Researcher: The target is an extracellular deoxyribonuclease from Gammaproteobacteria, and the binder is an 80-residue minibinder.

Target sequence: MSARFIAVCCLFFTVTANAQAPRTFSEAKKIAWKLYAPQSTEFYCGCKYTGNRVNLKACGYIPRKNANRAARIEWEHIVPAWQIGHLRQCWQNGGRKNCTRHDEVFKRAEADLHNLVPSIGEVYPRENRF

Starting design: MNIFEFYKFVREFFRSLYKQLEKSKKGGNKKAIKESLEEFKKYYEKVMKEDRDKFSESQLQAIENIYEFMKHFFKEFLLP

Where does the binder sit?

Modeller: Its first and third helices lie across a surface of target loops and helices that includes Phe43, Tyr44, Ile78, Val79, Gln83, Asp112, His114 and Tyr124. All structures and binding effects here are computed from modelled interfaces rather than measured.

Researcher: What does N65A/H72R, in the binder's third helix, do?

Modeller: That design is expected to be a far weaker binder than the start, which remains the working design. Binder Asn65 originally rests against target Phe13 and His114, while His72 only grazes target Asp112. The variant has no reliable placement, and neither substitution can be blamed alone.

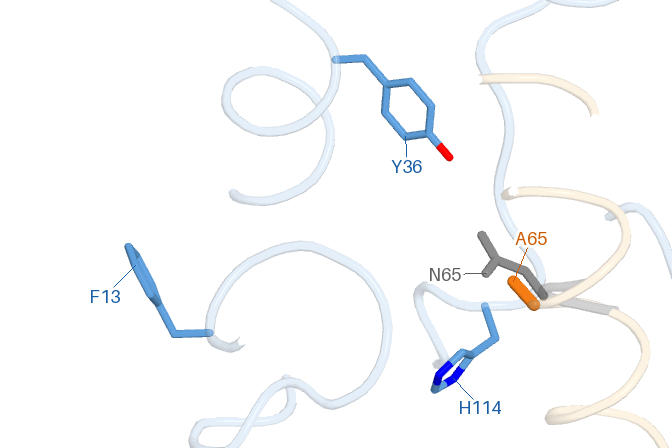
N65A is shown with the old side chain in gray, the new one in orange, and target Phe13, Tyr36 and His114 in blue. Dashes in these pictures mark polar contacts in a single prediction; the text follows the consensus of the predictions, so the two can differ.

Researcher: And I66F, on the same helix?

Modeller: A far weaker binder is expected, so Ile66 stays. It normally nestles against target Ile78 and Asn115, and with phenylalanine no dependable complex emerges. The ring may be too bulky for that space.

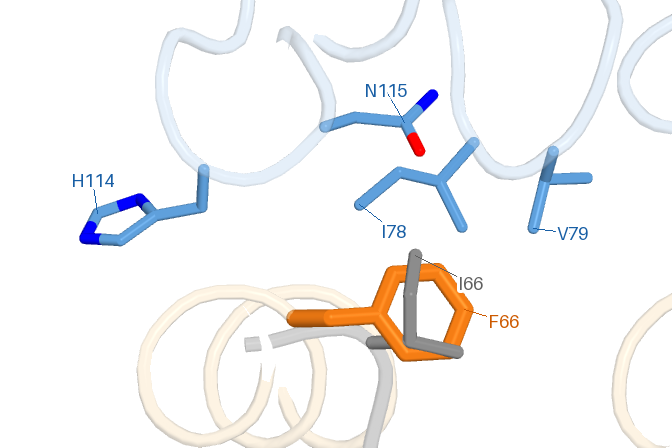
I66F is shown with target Ile78, Val79, His114 and Asn115.

Researcher: What about R15D/Y18L, in the first helix?

Modeller: This is expected to be a stronger binder and becomes the working design. Leu18 keeps tyrosine's contacts with target Gln83, His86 and Leu87 but gives up its hydrogen bond to the Gln83 backbone. Position 15 only brushes Gln83 either way. Elsewhere, binder Arg11 gains hydrogen bonds to the backbone of target His77 and Ile78. The helix may seat better, though the credit belongs to the pair.

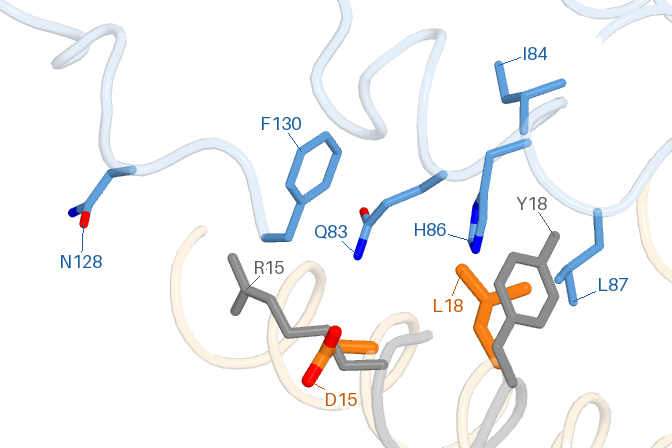
R15D/Y18L is shown with target residues including Gln83, His86, Leu87 and Asn128.

Researcher: How does I66F fare on this background?

Modeller: It is expected to be a weaker binder than the working design. Phe66 still touches target Ile78 but trades Asn115 for Val79. Binder Tyr7 and Arg11 lose their packing against target Phe43 and Tyr124, respectively, suggesting that the extra bulk disturbs the other helix.

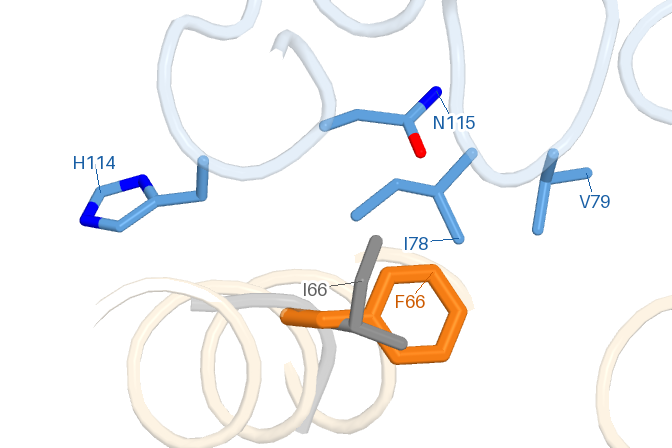
I66F is shown beside target Ile78, Val79, His114 and Asn115.

Researcher: And I66Y?

Modeller: The expectation is a far weaker binder, so isoleucine is retained. Tyrosine also trades target Asn115 for Val79. Binder Asn65 gains a hydrogen bond to target Tyr36, but Arg11 loses its bond to target His77 and its packing against Tyr124, and binder Leu18 leaves target Leu87. Both rings seem to fit poorly where a compact, branched side chain sits well.

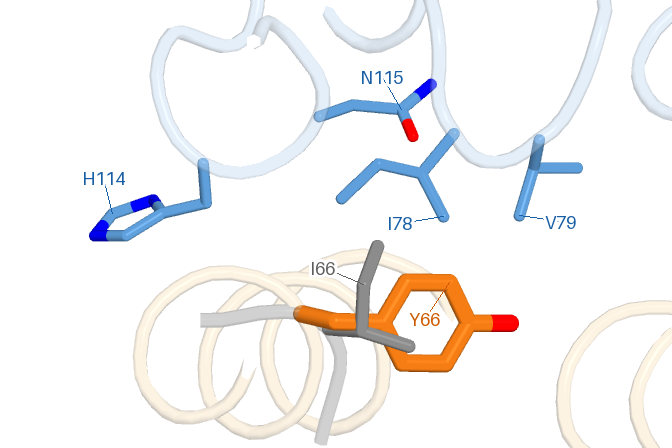
I66Y is shown with target Ile78, Val79, His114 and Asn115.

Researcher: What happens with F4W/F69Y, one substitution in each contacting helix?

Modeller: The pair is expected to give a weaker binder and is dropped. Trp4 keeps target Tyr44 and Val123, adding contact with Tyr124 and a hydrogen bond to the Tyr44 backbone. Tyr69 bonds to the backbone of target Ala109 but loses phenylalanine's packing against Ile84 and Ala109, and binder Tyr7 loses target Phe43. The new hydrogen bonds may not repay the lost nonpolar contact, although the two substitutions cannot be separated.

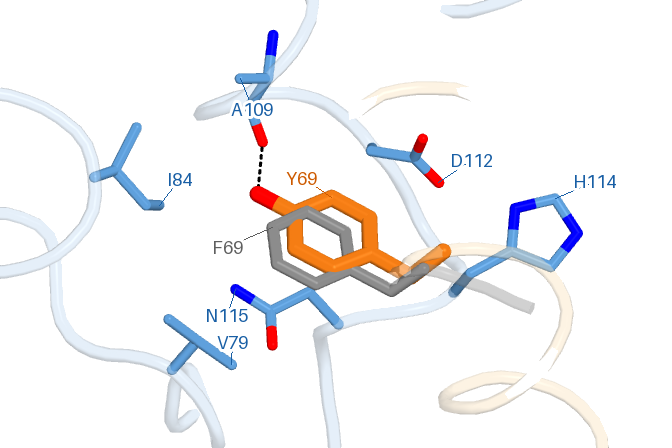
F69Y is shown with target Val79, Ile84, Ala109, Asp112, His114 and Asn115.

Researcher: And F4K alone?

Modeller: It is expected to be about as strong a binder, so Phe4 stays. Lysine loses target Val123 but still lies against Tyr44. Its long hydrocarbon stem may partly stand in for the ring.

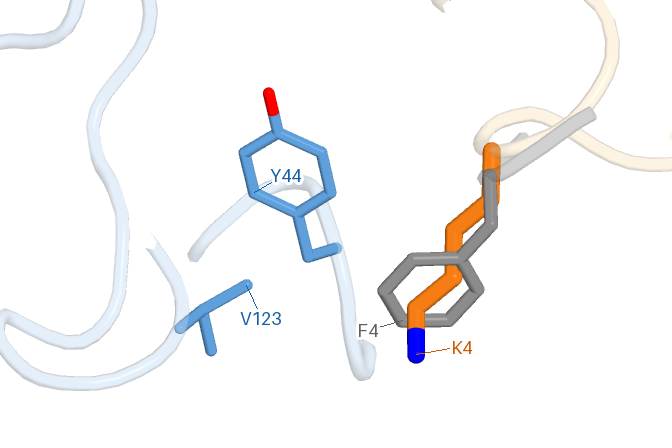
F4K is shown with target Tyr44 and Val123.

Researcher: What does R11K do, further along the first helix?

Modeller: It is expected to make a far weaker binder, so arginine stays. Arg11 hydrogen-bonds to target Tyr124 and the backbone of His77 and Ile78, and lies against Pro80 and Tyr124. Lysine keeps only the bond from its own backbone to target Gln83. Since the charge is unchanged, the likely loss is arginine's reach and its flat group of hydrogen-bond donors.

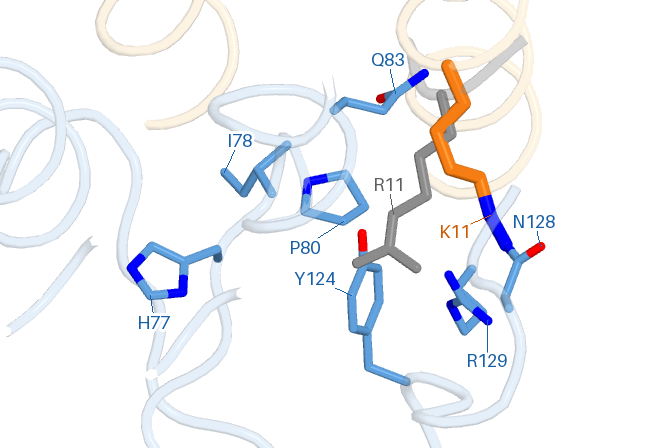
R11K is shown with target residues including His77, Ile78, Pro80, Gln83 and Tyr124.

Researcher: How about F69V?

Modeller: A far weaker binder is expected, and the working design stands. Phe69 spans target Val79, Ile84, Ala109, Asp112, His114 and Asn115, whereas the valine variant cannot be placed with confidence. Valine is probably too short to fill that site.

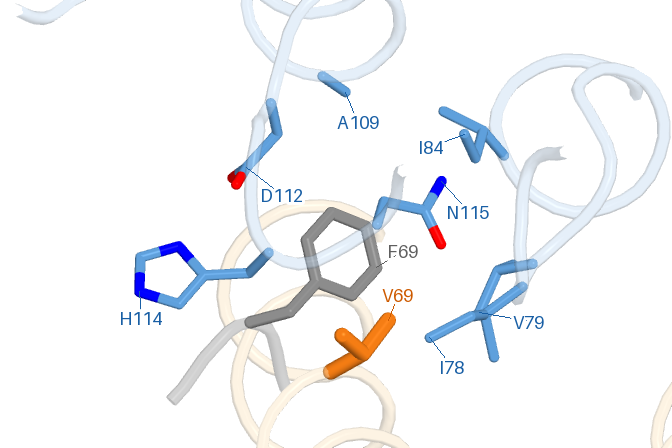
F69V is shown with target residues including Val79, Ile84, Ala109 and His114.

Researcher: And Y7H, in the first helix?

Modeller: This design is expected to be a stronger binder, so His7 joins Asp15 and Leu18 in the working design. Tyrosine lay against target Phe43, Tyr44, Ile78 and Tyr124. Histidine keeps Tyr44 and Ile78, and hydrogen-bonds to Tyr44 and the Ile78 backbone. Binder Val10 also reaches target Ile78. The smaller ring apparently puts its nitrogens where the target offers polar partners.

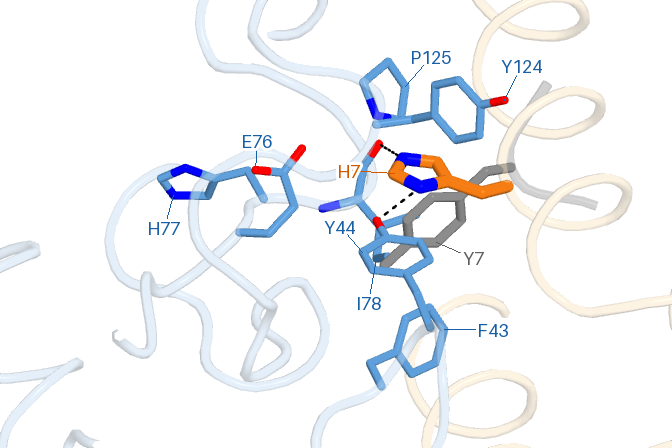
Y7H is shown with target residues including Phe43, Tyr44, Ile78 and Tyr124.

Researcher: What does F4E do?

Modeller: The result is expected to be a weaker binder, so it is set aside. Phe4 here touches target Tyr44, Val123 and Tyr124, while glutamate makes no lasting contact. Shorter than lysine and negatively charged, it seems less able to lie along this largely aromatic patch.

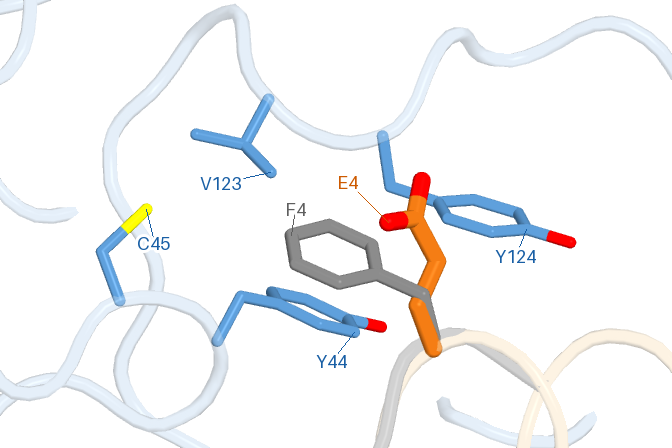
F4E is shown with target Tyr44, Cys45, Val123 and Tyr124.

Researcher: And V10Y, on the same helix?

Modeller: That is expected to be a far weaker binder, so valine remains. Val10 touches target Ile78; tyrosine also reaches Val79, and the binder shifts. New contacts appear, including a salt bridge from binder Glu22 to target Arg88, but binder Ile3, Phe4 and Arg11 lose target Tyr44, Val123 and Glu76, respectively. The large ring probably levers the start of the helix out of place.

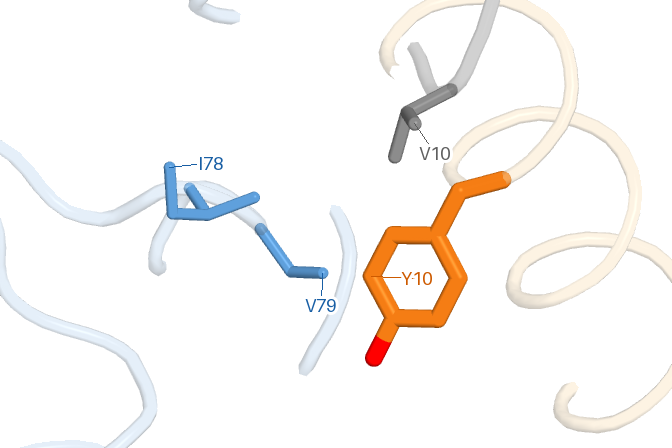
V10Y is shown with target Ile78 and Val79.

Researcher: What about F4Y/F69Q?

Modeller: Together they are expected to give a far weaker binder, and neither is kept. Phe4 lay on the target's Tyr44 patch and Phe69 filled the site around Val79 and His114, but the variant has no trustworthy bound arrangement. Losing the ring at 69 is a plausible cause, given F69V, though this design does not isolate it.

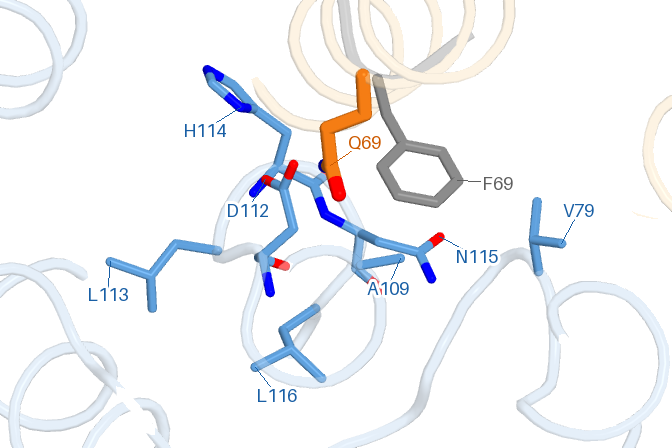
F69Q is shown with the variant laid onto the earlier design's pose, near target Val79, Ala109, Asp112 and His114.

Researcher: And F77Y, at the end of the third helix?

Modeller: A stronger binder is expected, and Tyr77 enters the working design. Phenylalanine touched target Ile84, Arg88 and Val105. Tyrosine lies against Val105, Arg108, Ala109 and Asp112, hydrogen-bonding to Asp112 and, through its backbone, to Arg88. Binder His72 and the Leu78 backbone also bond to target Asp112 and Arg88, respectively, and binder Asp15 forms a salt bridge with target Arg129. Some packing by binder Phe69 and Phe73 is lost, as is the salt bridge from binder Glu76 to target Arg108. The hydroxyl probably helps by finding a carboxylate partner while the ring stays packed.

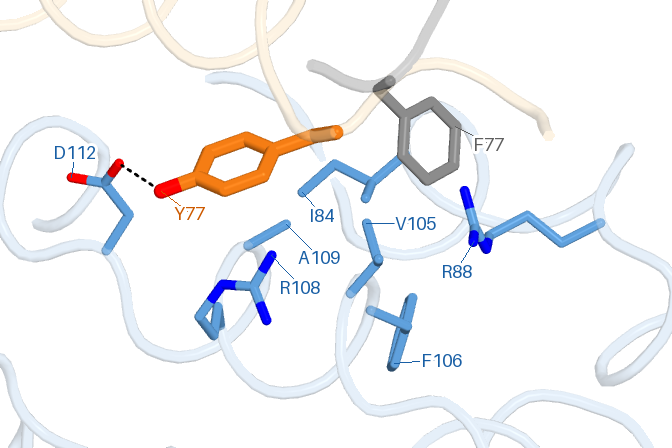
F77Y is shown with target residues including Arg88, Val105, Arg108, Ala109 and Asp112.

Researcher: What does H72R do on its own?

Modeller: It is expected to be a comparable binder, so His72 stays. A salt bridge replaces the hydrogen bond to target Asp112, and binder Phe4 gains target Tyr124. However, binder Asp15 and Leu78 lose their links to target Arg129 and Arg88, so the changes may cancel.

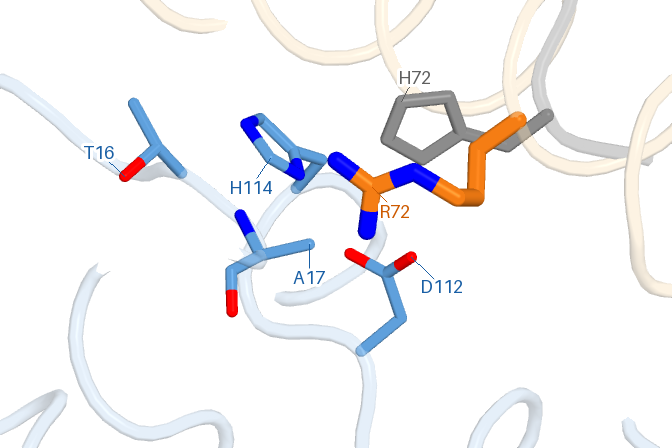
H72R is shown with target Thr16, Ala17, Asp112 and His114.

Researcher: And F69Q on its own?

Modeller: It is expected to be a far weaker binder and is not kept. Of phenylalanine's contacts with target Val79, Ile84, Asp112, His114 and Asn115, glutamine retains only His114. The binder shifts, gaining some third-helix packing while Phe14, Asp15 and Leu18 lose target Gln83, Arg129 and His86, respectively. A flexible polar side chain seems unable to anchor the helix as the ring does.

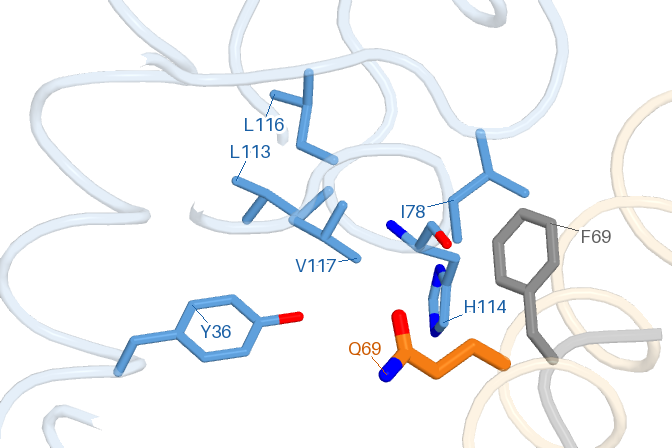
F69Q is shown with the old binder laid onto the new pose, near target Tyr36, Ile78, His114 and Val117.

Researcher: Which design is best overall?

Modeller: The one carrying Y7H/R15D/Y18L/F77Y. It is expected to be a far stronger binder than the start, and its interface is predicted with confidence.

Final sequence: MNIFEFHKFVREFFDSLLKQLEKSKKGGNKKAIKESLEEFKKYYEKVMKEDRDKFSESQLQAIENIYEFMKHFFKEYLLP

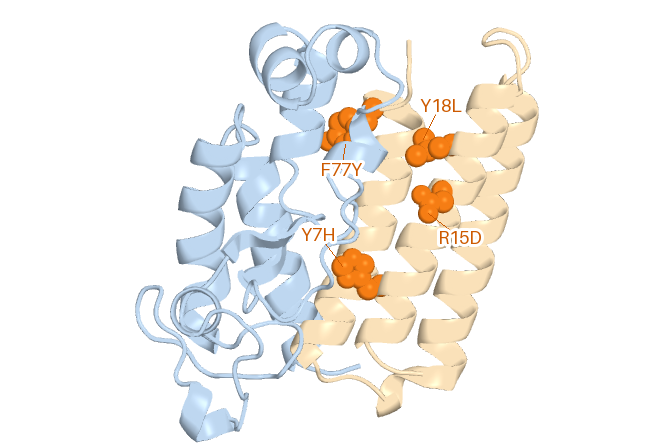
The final complex is shown with the target in pale blue, the binder in pale orange, and side chains that differ from the start as orange spheres.

Researcher: What does this target want from a binder?

Modeller: On the binder's first helix, the predictions favor histidine at 7, bonding to target Tyr44 and the Ile78 backbone, and arginine at 11, against target Tyr124. Asp15 and Leu18 are favored as a pair near target Gln83. Position 4 appears to need a side chain that lies against target Tyr44, as phenylalanine and lysine do.

On the third helix, they favor compact isoleucine at 66 against target Ile78, phenylalanine at 69 between target Val79 and His114, and tyrosine at 77 reaching target Asp112. Position 72 accepts histidine or arginine.

They disfavor aromatic bulk at 10 or 66, small or polar replacements at 69, lysine at 11 and glutamate at 4. New hydrogen bonds seem most useful when the central nonpolar contacts stay seated.